Q: The target is an MPN domain-containing protein: MKKNANNTLPAKRVDVVSLKMVREGSFLYGGRRVCTPVDAVEIMRRFLEDIDREVFAIACLNTKNEPLCVSVVSLGTLSSTTVHPREVFKVALLANAASVIIFHNHPSGDPSPSSEDKSITKRLSEAGELLGISVLDHVVIGSGGRFTSFKEAGLFR
The starting minibinder is: SAELEATDDVARLDLRMIAYLKARYKKEKSKKLRKKFRDFIKDIEADAEAIYEKGKKLAGPGYKVGQ

This is the structural model for those sequences.
Amino acid sequence: MKKNANNTLPAKRVDVVSLKMVREGSFLYGGRRVCTPVDAVEIMRRFLEDIDREVFAIACLNTKNEPLCVSVVSLGTLSSTTVHPREVFKVALLANAASVIIFHNHPSGDPSPSSEDKSITKRLSEAGELLGISVLDHVVIGSGGRFTSFKEAGLFR
Amino acid sequence: SAELEATDDVARLDLRMIAYLKARYKKEKSKKLRKKFRDFIKDIEADAEAIYEKGKKLAGPGYKVGQ
Repeated sequence: MKKNANNTLPAKRVDVVSLKMVREGSFLYGGRRVCTPVDAVEIMRRFLEDIDREVFAIACLNTKNEPLCVSVVSLGTLSSTTVHPREVFKVALLANAASVIIFHNHPSGDPSPSSEDKSITKRLSEAGELLGISVLDHVVIGSGGRFTSFKEAGLFR
Repeated sequence: SAELEATDDVARLDLRMIAYLKARYKKEKSKKLRKKFRDFIKDIEADAEAIYEKGKKLAGPGYKVGQ
């Protein structure tokens, strides 16, 4: 940290800022705790259902599985270069999350996971295990209310 | 500046993750898991270095994360 070179001044005013943790809005969640994949979908559907590009997002949960916040992590084609564990878990750390649920959408409307979706899910789940912040599920949002839960589909673990 | 403080905050998050991961790594005996810890730590260290260079541009050559 650069010191004031000229003299010792009275207490410095320091603005409190966050690079990525700014409340941009809020919404009322119809549930309280996320117990099922449908509960998870209800968190994110309003943000991911009607868009024309891939979006990767997370919901951060407390120890009671109540959502603390949601955050868009990446816009554009889902890949290892656009979704990175260190960036996902910086958000989780700022939120003091006990666990996260990860989400993305397929603009095609087909919620079937690709091989890249599976690879990224494995990488994020492993990183979460190392950091002590569990990835509870990955939910792929399609069109017409369709979705795929990795946990329900037996693709998780 | 506000930009400098935000840069410093991100760097501190990287350092928190590195410290936590190194503590876990020290106790881990599985060769496979130890490699995963090392790889993740290295990735975060690279990110922290990039942020450190940005801090130097904003505050000058004497910049130190979290000081």

A: All structures and binding effects here are computed predictions, untested by experiment.

Q: Are the binder edits F40Y and I44V a help, a hindrance, or neither?

A: A predicted hindrance. Binder F40, on helix 2, nestles among target P85, R86, A127, L130 and L131, while I44 only grazes target R86. The variant has no reliable bound pose. Burying tyrosine's hydroxyl in that largely nonpolar pocket may be costly, though either edit could contribute. The start remains the reference, meaning the best design so far.

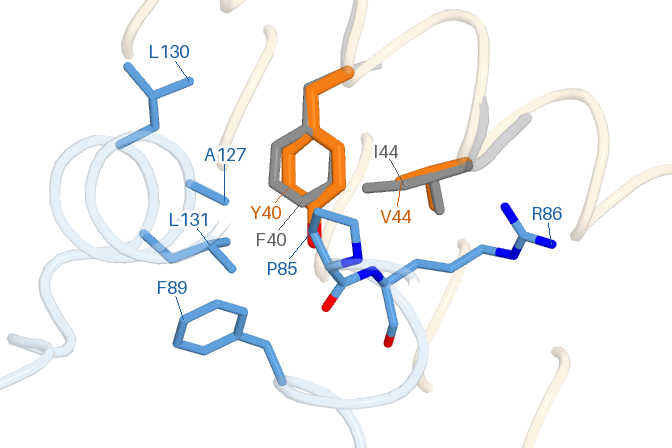
F40Y and I44V are overlaid on the earlier pose near target P85, R86, L130 and L131, with old side chains gray, new ones orange and target residues blue. Each close-up shows one of several predicted models, with close polar atoms joined by dashes; the discussion ignores those that don't recur across predictions.

Q: Give a verdict on D9L: tighter, looser, or the same binding?

A: About the same, as modeled. On binder helix 1, D9 hardly reaches target V17, whereas leucine rests against target L19. That nonpolar contact brings no clear benefit, and the edit is not kept.

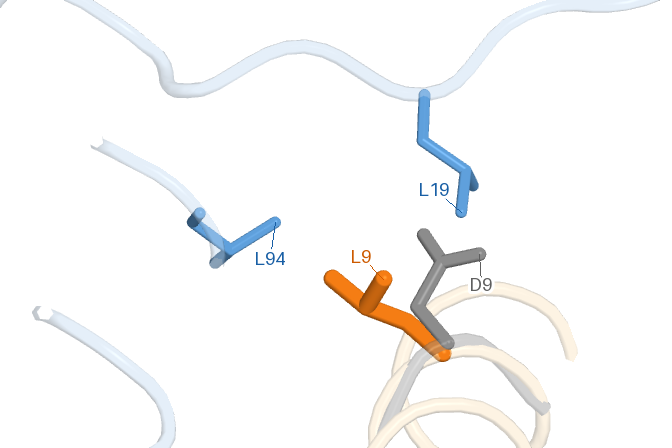
D9L is shown beside target L19 and L94.

Q: What are F40Y and I51W likely to do to binding?

A: Likely diminish it. Binder F40 again gains a hydroxyl, and I51, which brushes target K90, becomes much bulkier. No convincing complex emerges. Both trials containing F40Y fare worse, casting suspicion on tyrosine without isolating it.

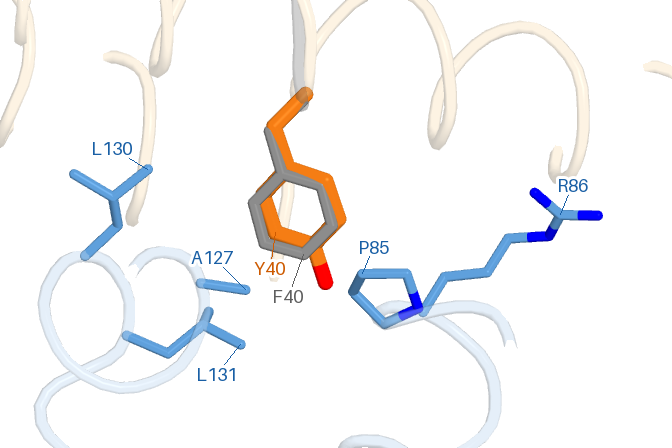
F40Y is overlaid among target P85, R86, A127, L130 and L131.

Q: Would D14W with M17W bind better or worse than the reference?

A: Worse, by prediction. On binder helix 1, D14 forms a salt bridge with target K90, and M17 lies against target K90, L93 and L131. The variant cannot be placed confidently. Losing the charge or crowding the interface with two large rings could explain that.

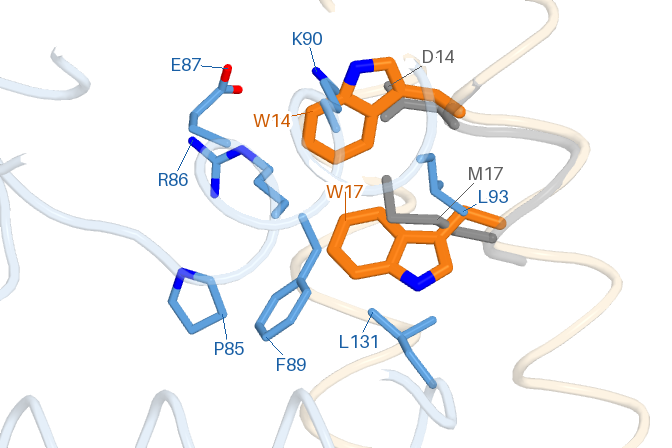
D14W and M17W are overlaid near target K90, L93 and L131.

Q: How would L13R with K36R change engagement with the target?

A: They are expected to weaken it. Binder L13 leans on target K90 and L94, and binder K36 pairs with target E126; the new contacts are uncertain. K36R preserves its charge, while L13R puts a positive charge beside target K90, making it the likelier, though unproven, cause.

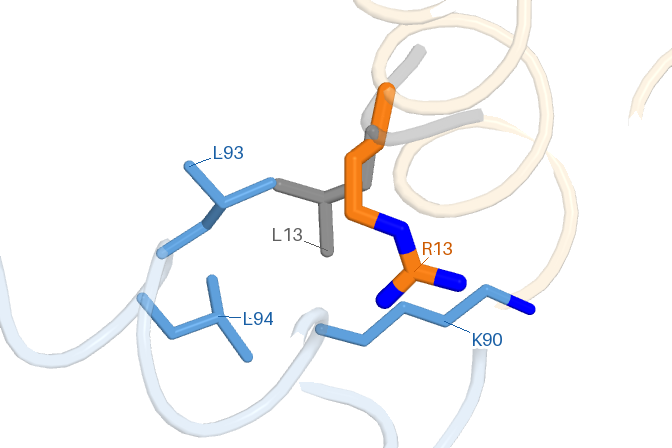
L13R is overlaid beside target K90, L93 and L94.

Q: Are V10S and Y20H a help, a hindrance, or neither?

A: A predicted help, and this variant becomes the reference. Where binder V10 simply touches target K90, serine offers it a hydrogen bond. Binder H20 keeps tyrosine's contact with target L131 and adds a hydrogen bond to its backbone. Binder M17 also gains contact with target F89, and binder R24 with target L130 and L131. Helix 1 seems to sit more snugly, but the credit cannot be divided between the edits.

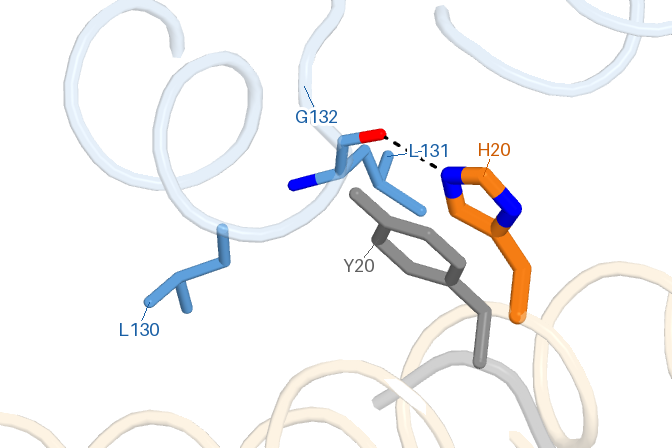
Y20H is shown with target L130, L131 and G132.

Q: Your verdict on M17I with D43E: tighter, looser, or the same?

A: Far looser, as modeled. Binder M17 spans target R86, F89, K90 and L93, and binder D43 forms a salt bridge with R86. The variant has no dependable pose. Branched isoleucine may lack methionine's flexible reach, or the longer glutamate may misplace its charge.

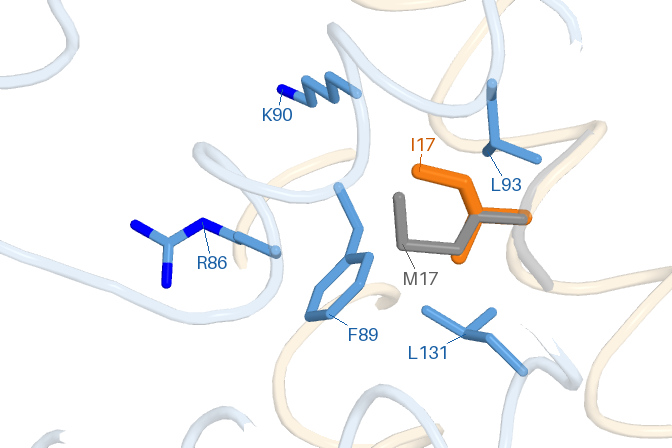
M17I is overlaid among target R86, F89, K90 and L93.

Q: What are R16F and R24V likely to do to binding?

A: They are predicted to diminish it greatly. Binder R16 hydrogen-bonds to the target backbone at L93, and binder R24 does so at E129 and L130. Both also lie against target leucines. Neither new side chain can make those bonds, which may be why no clear binding mode appears.

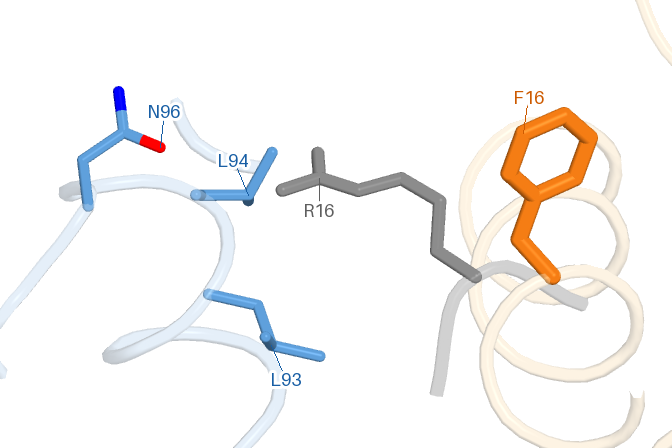
R16F is overlaid near target L93, L94 and N96.

Q: Would D47E bind better or worse than the reference?

A: Worse, by prediction. Either acid on binder helix 2 touches target R86, forms salt bridges with R86 and K90, and sits near the like-charged target E87. Binder R12 even gains a contact with target V17. The contacts do not explain the decline.

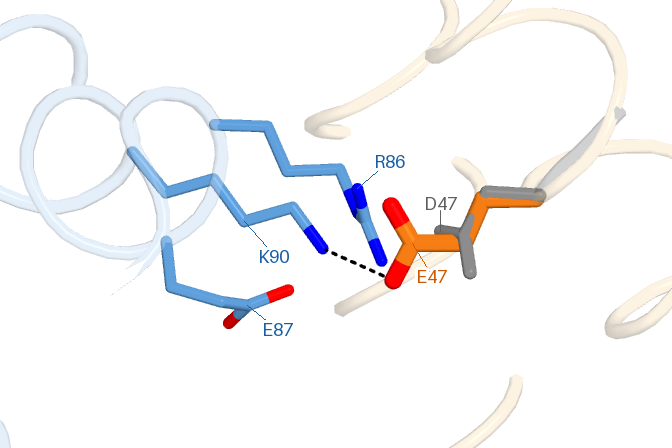
D47E is shown with target R86, E87 and K90.

Q: How would L13I with H20F change engagement?

A: They weaken it in the model. Binder I13 still meets target K90 and L94, and binder F20 still meets target L131, but without histidine's backbone hydrogen bond. Binder R16, M17 and R24 lose packing against target L93, F89 and L130, respectively, although binder D9 now reaches target L19. Either edit might disturb how helix 1 sits.

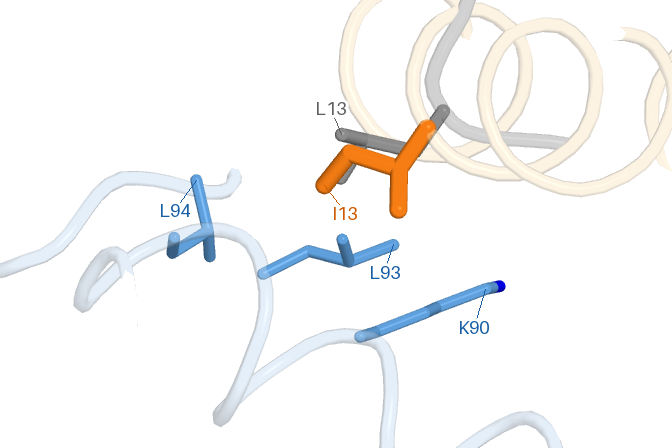
L13I is shown beside target K90, L93 and L94.

Q: Are R16K and F40D a help, a hindrance, or neither?

A: A large predicted hindrance, leaving no trustworthy pose. Lysine may not reproduce binder R16's hold on target L93. Aspartate replaces the binder's F40 ring with a small charged group facing target P85, A127, L130 and L131. Shedding water from a charge there is probably expensive, though this trial does not separate the two effects.

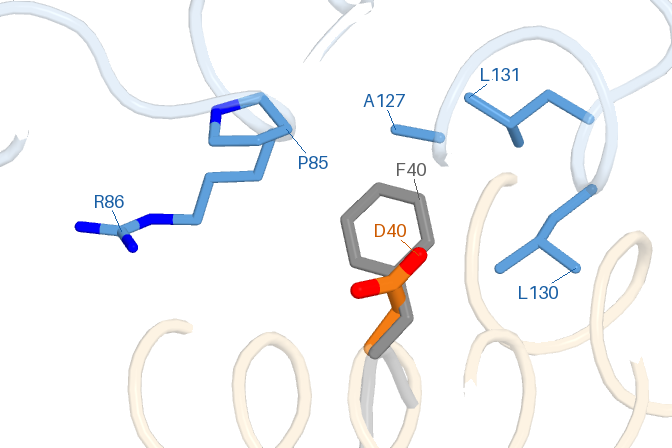
F40D is overlaid among target P85, R86, A127, L130 and L131.

Q: Give a verdict on K36V with I44E: tighter, looser, or the same?

A: Much looser, as computed. Binder K36 pairs with target E126 and rests on L130, while binder I44 skims target R86. The variant's placement is unresolved. Valine cannot keep the salt bridge, and glutamate, despite the nearby arginine, may be ill suited to a spot held by a nonpolar residue.

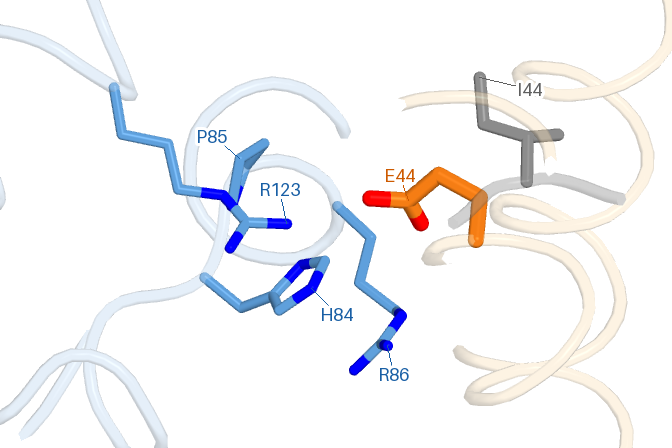
I44E is shown near target H84, P85, R86 and R123.

Q: What are D9L and I51L likely to do to binding?

A: Enhance it, the prediction says, and both edits join the reference. Binder D9 has no stable partner, whereas L9 meets target L19. Binder position 51 only grazes target K90 before and after, and binder R16 gains a hydrogen bond to target N96. D9L alone is neutral in the starting design, so the gain could reflect I51L, the pairing or the changed background.

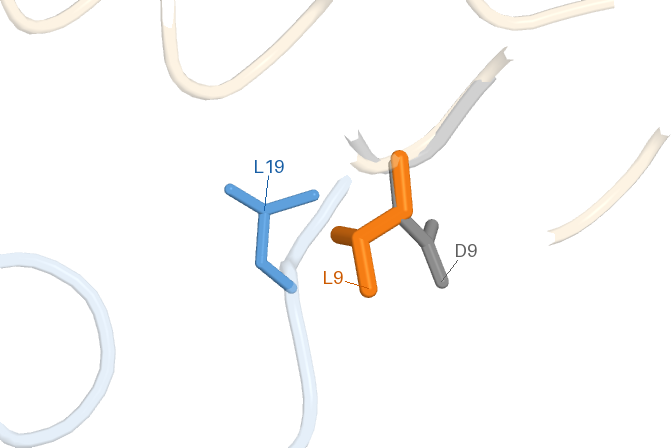
D9L is shown beside target L19.

Q: Would D14L bind better or worse than the reference?

A: Far worse, by prediction. Leucine cannot form binder D14's salt bridge with target K90, and the variant finds no convincing pose. As a lone edit, it suggests that this charge pair is an important anchor.

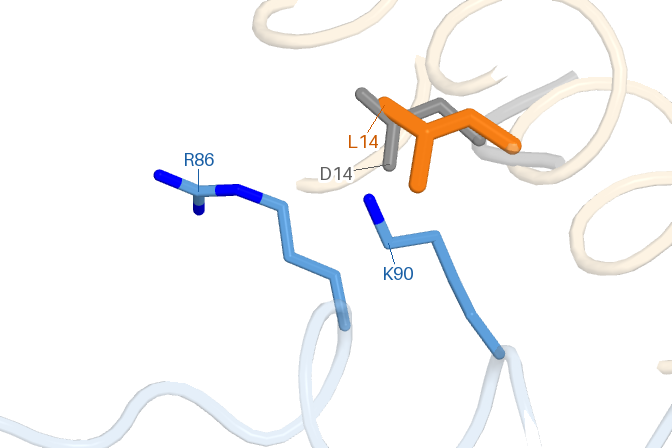
D14L is shown with target R86 and K90.

Q: How would L21I change engagement?

A: It is expected to weaken it sharply. On binder helix 1, L21 touches target L130 and L131, but isoleucine reaches only L131. Neighboring binder H20 also loses both its packing and its hydrogen bond with L131. Branching closer to the backbone apparently spoils the fit, even at equal size.

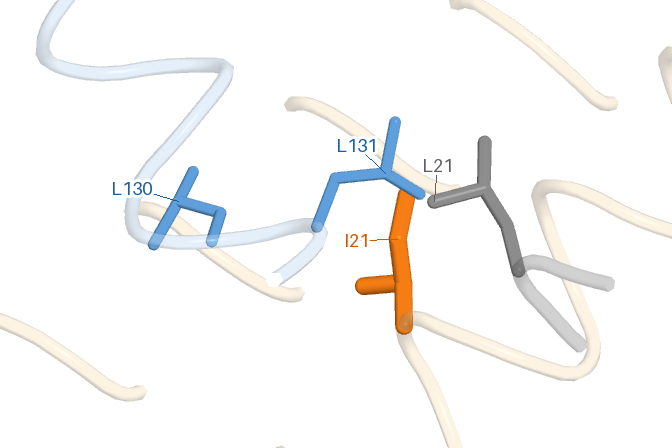
L21I is shown against target L130 and L131.

Q: Is H20I a help, a hindrance, or neither?

A: A predicted help, and it is kept. Binder I20 still lies against target L131, though histidine's hydrogen bond disappears, as does binder R16's bond to the target L93 backbone. The contacts alone do not explain the gain. Isoleucine's shape may suit this spot; being nonpolar may not suffice, since phenylalanine fares worse when paired with L13I.

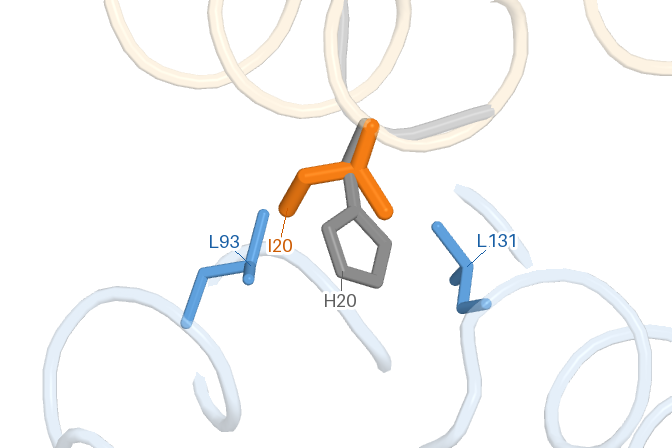
H20I is shown near target L93 and L131.

Q: Which design is best overall?

A: The one carrying D9L, V10S, Y20I and I51L, which has a confidently modeled interface and is predicted to bind far better than the start: SAELEATDLSARLDLRMIAILKARYKKEKSKKLRKKFRDFIKDIEADAEALYEKGKKLAGPGYKVGQ

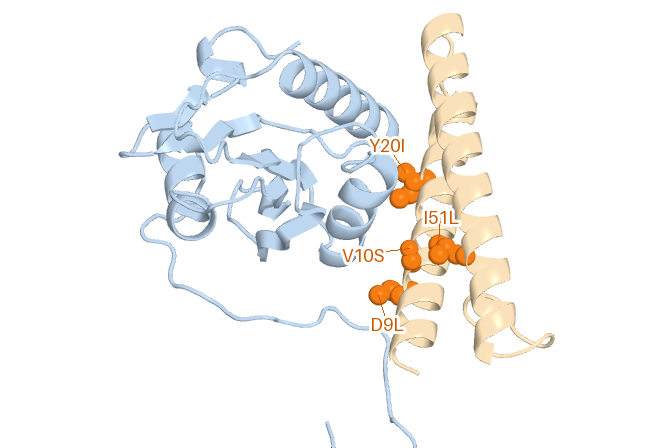
The final complex is shown with the target pale blue, the binder pale orange and side chains that differ from the start as orange spheres.

Q: What does this target want from a binder?

A: The predictions favor a closely fitted nonpolar core. Binder F40 fills the pocket between target P85, R86, A127, L130 and L131. Flexible binder M17 reaches across target F89, K90 and L93, while binder I20, L21 and F37 cover the target's L130 and L131 patch. Binder L13 and, in the final model, L9 rest on target L94.

Around that core, they favor matched polar partners: binder acids D14, D43 and D47 facing target R86 and K90, binder K36 facing target E126, binder S10 hydrogen-bonding to target K90, and binder R24 holding the target backbone at E129 and L130.

Single edits argue against trading the binder's acid at 14 for leucine, moving the branch at 21 or lengthening the acid at 47. Paired edits suggest, less firmly, avoiding polar groups at 40, charges at 13 and 44, bulky or branched replacements at 17, and nonpolar replacements for R16, R24 and K36.